User: The target is a DRBM domain-containing protein from Rhizoctonia solani, possibly just one domain of it: MSSTNTTTYRLNPGGDPDDRFDWSEAFETWQQRRRVHVNWTFNPVPASNNWSATVVLAGRTITGEGATKKKAKNNAVMNIERASILS

The starting nanobody, numbered sequentially along its chain, is: QVQLVQSGGGLVQAGGSLRLSCAASVRTFSKYNMGWYRQAPGKQRELVADIFSNNGKIYADSGKGRFTISRDNAKNTVYLQMNRLKPEDTAVYYCHASNYARPSAEAWGQGTQVTVSS

Predicted starting complex, target first:
Amino acid sequence: MSSTNTTTYRLNPGGDPDDRFDWSEAFETWQQRRRVHVNWTFNPVPASNNWSATVVLAGRTITGEGATKKKAKNNAVMNIERASILS
Amino acid sequence: QVQLVQSGGGLVQAGGSLRLSCAASVRTFSKYNMGWYRQAPGKQRELVADIFSNNGKIYADSGKGRFTISRDNAKNTVYLQMNRLKPEDTAVYYCHASNYARPSAEAWGQGTQVTVSS
């Protein structure tokens, strides 16, 4: 049960999620402040030119896809934000 | 307003498989984030899996390696493939839709009972 008293942390407070925001930088800042280390894995998406970026965080496996590893990672971080799982 | 119609639940023996479907009544389905949640009696509704408009996914650890979320944007449909089902997976499963650009477009499906017998 996720009935903690903590408030959800926002990587992009007050802003609209889009691909112009530096999601990776914001996530690294959150990791440093929270003393969290995560491991990213990257795999090609079968039958496409896309990459899949994967991270395990807060009891969940999160993925993002993109034409480059960097874009795939940024999309995964955007999905973390949209899921409201950071604290 | 988005309407979600679910199908595919039922009774299955432990170790079996089920595929849940959820069809959305919306022209811009490809812009929606879709998900599956579940609620067992006396428990809080919990995330099972999300699939985002960018095809990124989130899986809860409870179904790790057994559950797969997918979407077919041409059919406005999201699926949850559930394999190697356990009695602990027994719950009402709910489809969920959201669109960050249109927060009022959030919607829930009617719920589908999944019962896994030992």

Model: Structures and binding outcomes here are all computed predictions, not measurements.

User: What does N54L+Y100F do to the nanobody?

Model: Predicted affinity is far lower, and no reliable pose emerges. In the starting design, N54 in CDR2 hydrogen-bonds to the target's helix residue N79, while Y100 in CDR3 rests against target D16 and P17. Leucine cannot make that hydrogen bond, a plausible cause, though Y100F may contribute.

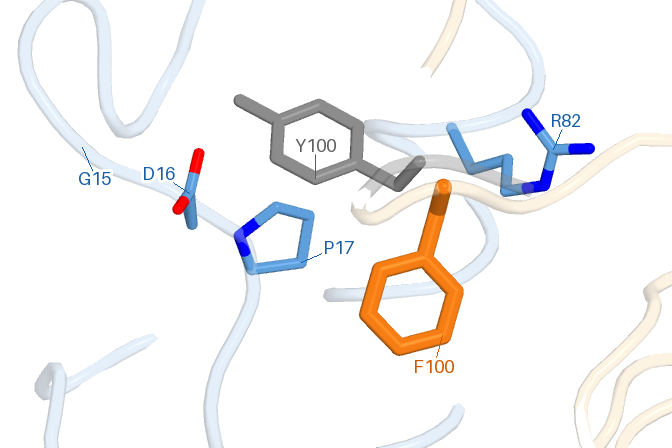
Y100F near target D16, P17 and R82, with the old side chain gray, the new one orange and target residues blue. Here and below, any dashes link polar atoms that lie close in one sampled model; the text counts only contacts that most of the models share.

User: And I58V+Y59R, both in CDR2?

Model: This design ranks lower than the start. The smaller V58 still sits against R60 and I62 on a target strand, and R59 keeps the backbone hydrogen bond to target T61 while adding side-chain contact. However, the binder's N55 loses hold of target E65, which may account for the drop.

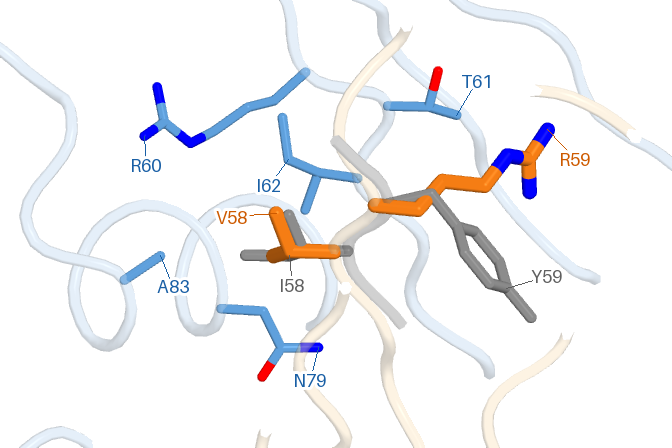
I58V+Y59R with target R60, T61 and I62.

User: How does N55S+Y100F fare?

Model: The modelled interaction gets weaker. S55 touches target E65 but, being shorter than asparagine, no longer hydrogen-bonds to it. F100 lies against target P17 and R82 instead of D16 and P17. Since Y100F allows a pose here, N54L looks the likelier reason for losing it earlier.

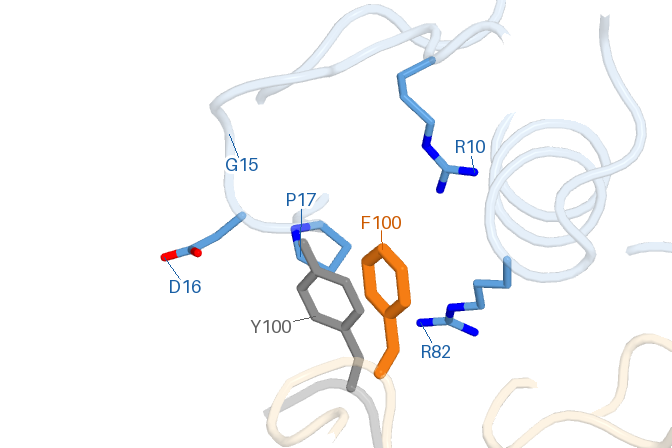
Y100F with target D16, P17 and R82.

User: What about S53T+Y59N, in CDR2?

Model: Predicted affinity is higher, making this the running best. T53 only grazes target R82, as serine did, and N59 keeps the backbone bond to target T61. The binder actually loses N55's hydrogen bond to target E65 and framework L47's contact with target R60, so the contacts do not explain the gain.

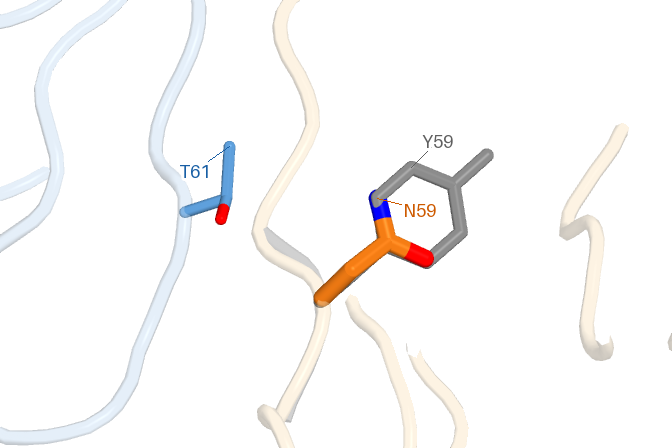
Y59N beside target T61.

User: From there, what does N54F+N55Q+I58D do?

Model: It ranks far lower, with no dependable pose. In the running best, N54 touches target N75 and hydrogen-bonds to N79, N55 touches target E65, and I58 lies against target R60 and I62. Phenylalanine cannot supply that bond, and aspartate puts charge on a nonpolar patch; either could be responsible.

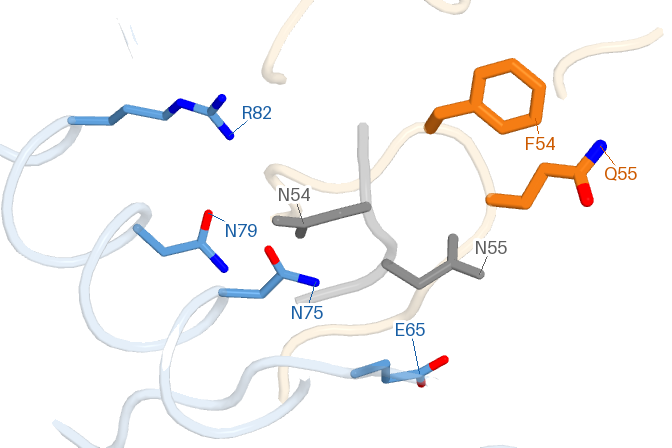
N54F and N55Q laid onto the earlier design's pose, near target E65, N75 and N79.

User: And F52T+K57H, also in CDR2?

Model: The modelled interaction gets much weaker, and the binder's placement becomes uncertain. F52 normally presses its ring against N79 and R82 on the target helix, while K57 bonds to target T63 through its backbone. Histidine retains that backbone, so I suspect the loss of the broad aromatic surface.

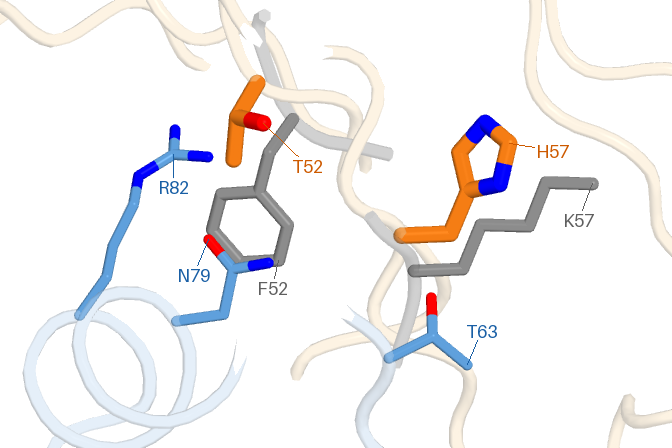
F52T+K57H with target T63, N79 and R82.

User: What happens with K31D+N33D+N59Y?

Model: This design ranks higher and becomes the running best. In CDR1, N33 merely brushed target R82, whereas D33 forms a salt bridge with it; position 31 has no lasting contact either way. The restored Y59 keeps its backbone bond, N55's hydrogen bond to target E65 returns, and Y100 leaves target P17. The salt bridge is an attractive explanation, though not an isolated one.

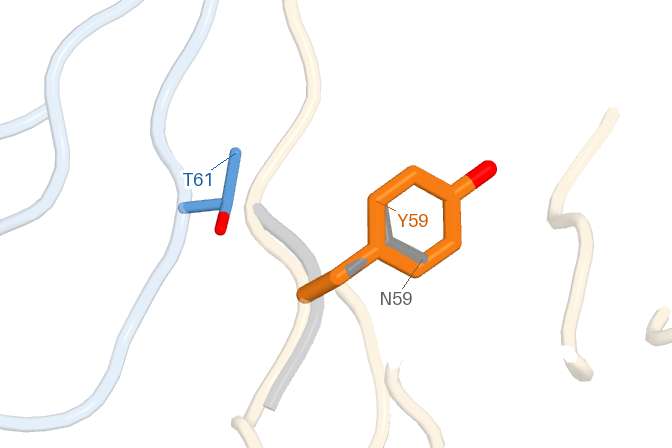
N59Y beside target T61.

User: What does D33N+Y100R give?

Model: Predicted affinity is much lower. N33 gives up the salt bridge to target R82, and where Y100 lay against that arginine, R100 brings another positive charge close. Removing attraction while adding repulsion probably explains the fall.

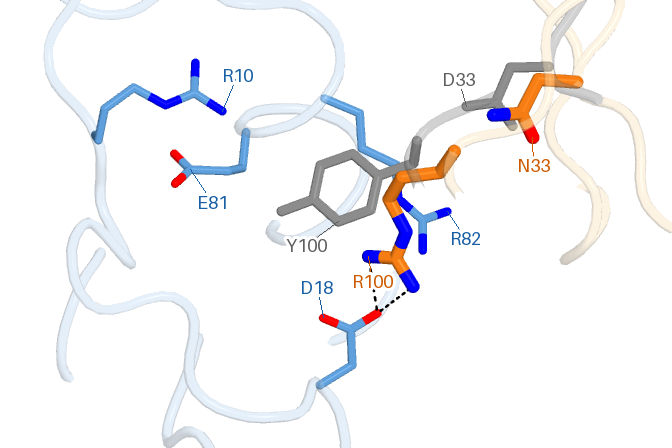
D33N+Y100R with target R10, E81 and R82.

User: And Y100E+R102D, in CDR3?

Model: The design ranks far lower. E100 trades tyrosine's packing against target R82 for a salt bridge, and position 102 makes no consistent contact before or after. Charge pairing may not replace the ring, or R102D may cost something the contacts do not show.

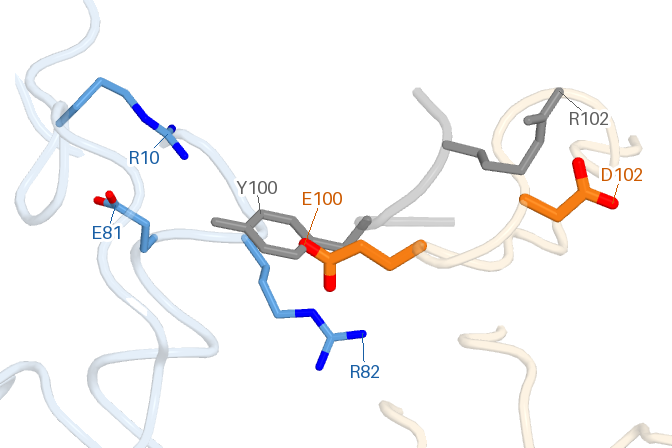
Y100E+R102D with target R10, E81 and R82.

User: How about F52Y+K57I+Y100H?

Model: The modelled interaction gets far weaker. Yet Y52 still meets target N79 and R82, I57 keeps the backbone bonding to target T63, and H100 rests on target R82. The binder's T53 even gains a hydrogen bond to R82. These contacts leave the loss unexplained.

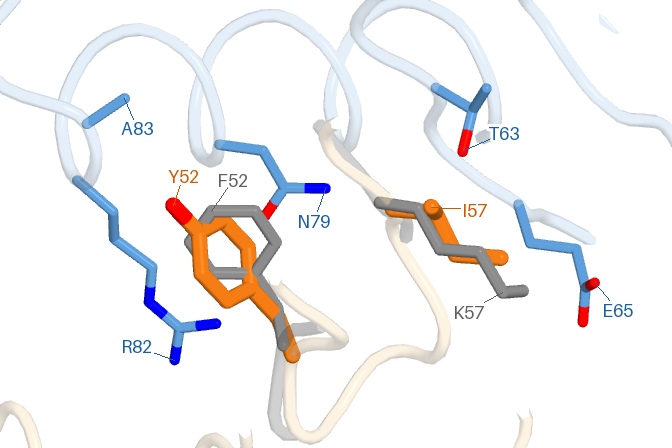
F52Y+K57I with target T63, N79 and R82.

User: What comes of G56R+Y59E, in CDR2?

Model: Predicted affinity is far lower, without a trustworthy pose. G56 lightly touches target T63, G64 and N79, where strand meets helix, and arginine probably cannot fit there. Y59 bonds to target T61 through its backbone, which glutamate also has, but Y59E cannot be cleared.

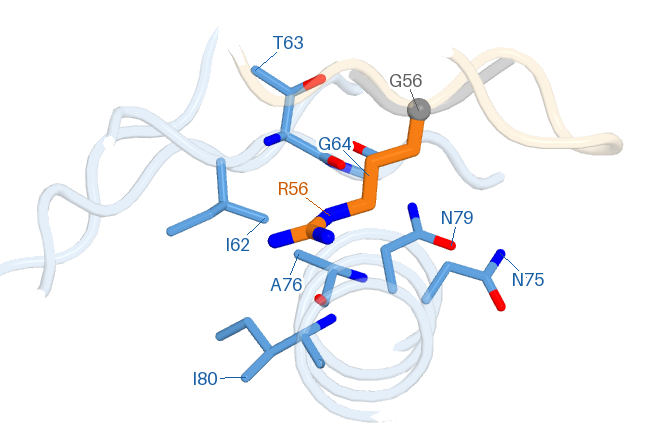
G56R laid onto the earlier design's pose, near target T63, G64 and N79.

User: And I58L+P103R?

Model: The modelled interaction gets stronger, giving a new running best. L58 covers target R60 and I62 just as isoleucine did, and position 103 in CDR3 has no regular contact as proline or arginine. Leucine may fit better, or CDR3 may settle differently; the contacts do not say which.

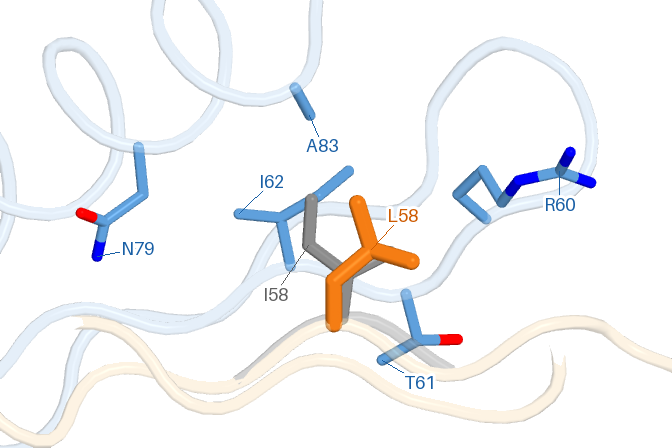
I58L with target R60, I62 and A83.

User: What does D33Y+N54Y+Y59S do to that design?

Model: It ranks much lower and finds no convincing pose. The changes remove D33's charge, which paired with target R82, and N54's amide, which bonded to target N79; Y59 contributed a backbone bond. Every larger replacement for N54 so far accompanies a lost pose, suggesting that spot needs a compact polar group.

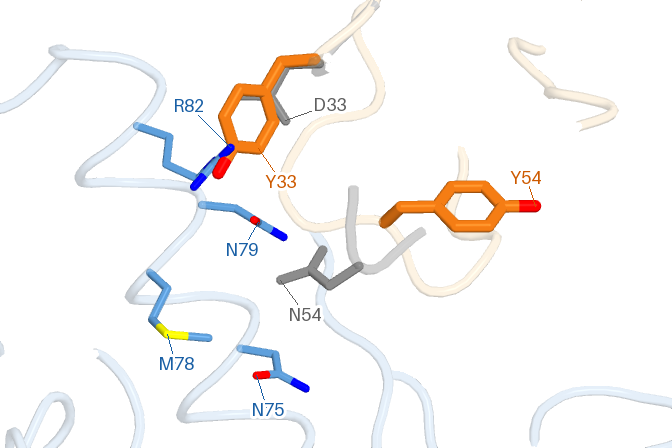
D33Y and N54Y laid onto the earlier design's pose, near target N75, N79 and R82.

User: What about K57H+L58F+Y59R?

Model: Predicted affinity is much lower, despite added contacts. H57 makes extra contact with target T63, including a hydrogen bond, and F58 reaches beyond target R60 and I62 to A83 and I85. R59 keeps its backbone bond, and D33 also leans on target R82. Nothing here explains the drop, but K57H allows a pose, which supports suspecting F52T earlier.

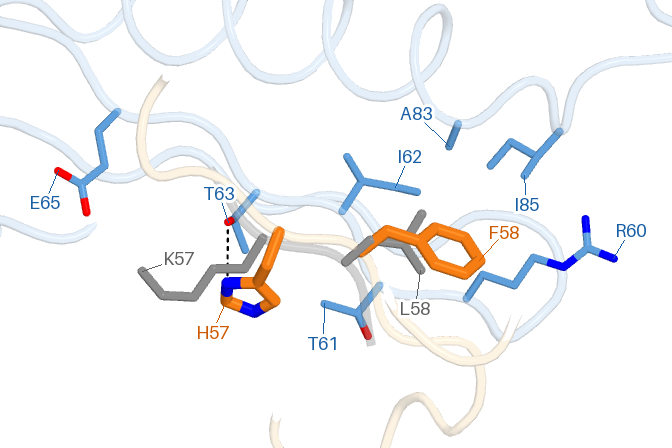
K57H and L58F with target R60, I62, T63, A83 and I85.

User: How does F52Y+Y59N+Y100E compare?

Model: It ranks lower. Y52 and N59 preserve the old contacts, and N54 gains contact with target N75. In the running best, Y100 hydrogen-bonds to target R10 and lies against R82. E100 touches R82 and salt-bridges to it, but loses R10 and approaches the negative target D18, which may offset the attraction.

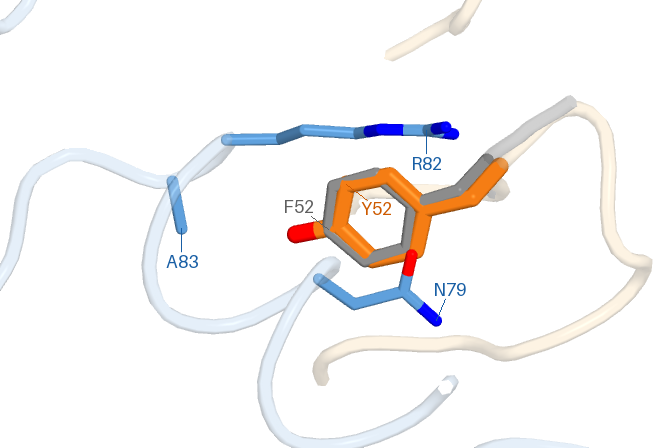
F52Y with target N79, R82 and A83.

User: And D33W+G56L?

Model: The modelled interaction gets much weaker, with no settled pose. Tryptophan cannot form D33's salt bridge to target R82, and leucine adds bulk where G56 skims target T63, G64 and N79. Either could suffice, though the result fits the idea that position 56 has little room.

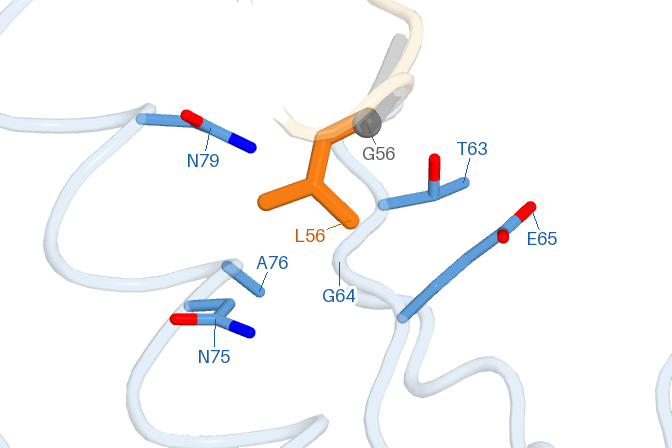
G56L laid onto the earlier design's pose, near target T63, G64 and N79.

User: What does K57S+Y59F do?

Model: Predicted affinity is about the same, so the running best stays. Both residues keep their backbone bonds to target T63 and T61. S57 adds a hydrogen bond to T63, while Y100 loses its bond to target R10. This stretch seems to rely mainly on its backbone.

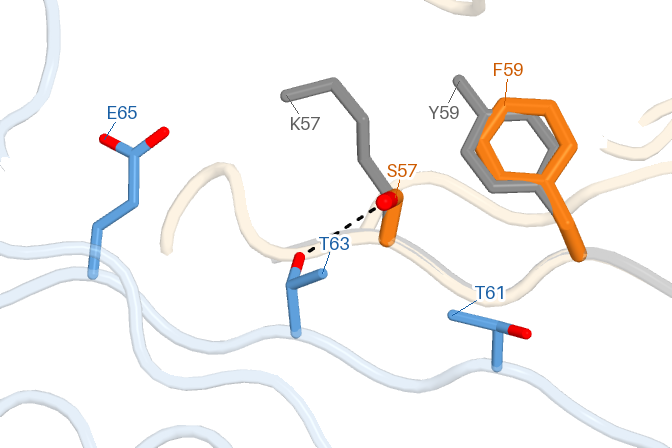
K57S+Y59F with target T61, T63 and E65.

User: Which design is best overall?

Model: The one reached with I58L+P103R. It carries K31D+N33D+S53T+I58L+P103R relative to the start, ranks far higher, and has a confidently predicted interface: QVQLVQSGGGLVQAGGSLRLSCAASVRTFSDYDMGWYRQAPGKQRELVADIFTNNGKLYADSGKGRFTISRDNAKNTVYLQMNRLKPEDTAVYYCHASNYARRSAEAWGQGTQVTVSS

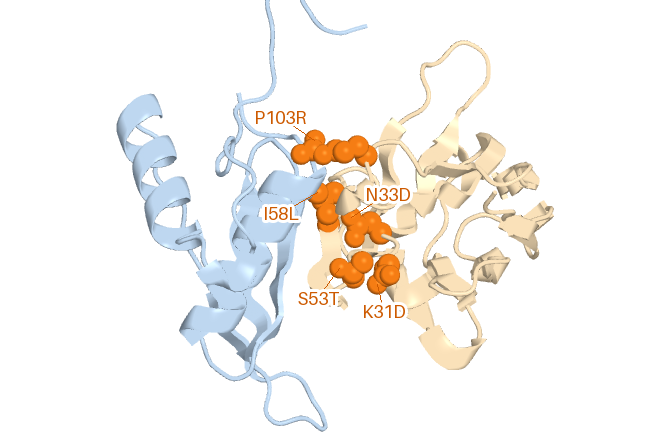
The whole final complex, target pale blue and binder pale orange, with side chains that differ from the start as orange spheres.

User: What does this target want from a binder?

Model: The predictions favor a CDR2 that pairs with the target's strand while also covering its helix. Binder positions 57 and 59 bond through their backbones to target T63 and T61, and accept some side-chain variety, including serine and phenylalanine respectively. Between them, leucine at 58 suits target R60 and I62, with framework D61 touching target G59 nearby.

Toward the helix, they favor phenylalanine at binder position 52 against target N79 and R82, asparagine at 54 for N79, and glycine at 56. Asparagine at 55 reaches target E65, although one design ranks higher without that hydrogen bond. Target R82 is best served by aspartate at binder position 33 and tyrosine at 100, which also reaches target R10.

The predictions discourage bulk at 54 or 56, losing the ring at 52 or the charge at 33, and placing positive charge beside target R82. Every design that replaces Y100 ranks lower, and extra contacts alone do not ensure higher predicted affinity. Because changes always come in groups, each of these preferences remains an inference.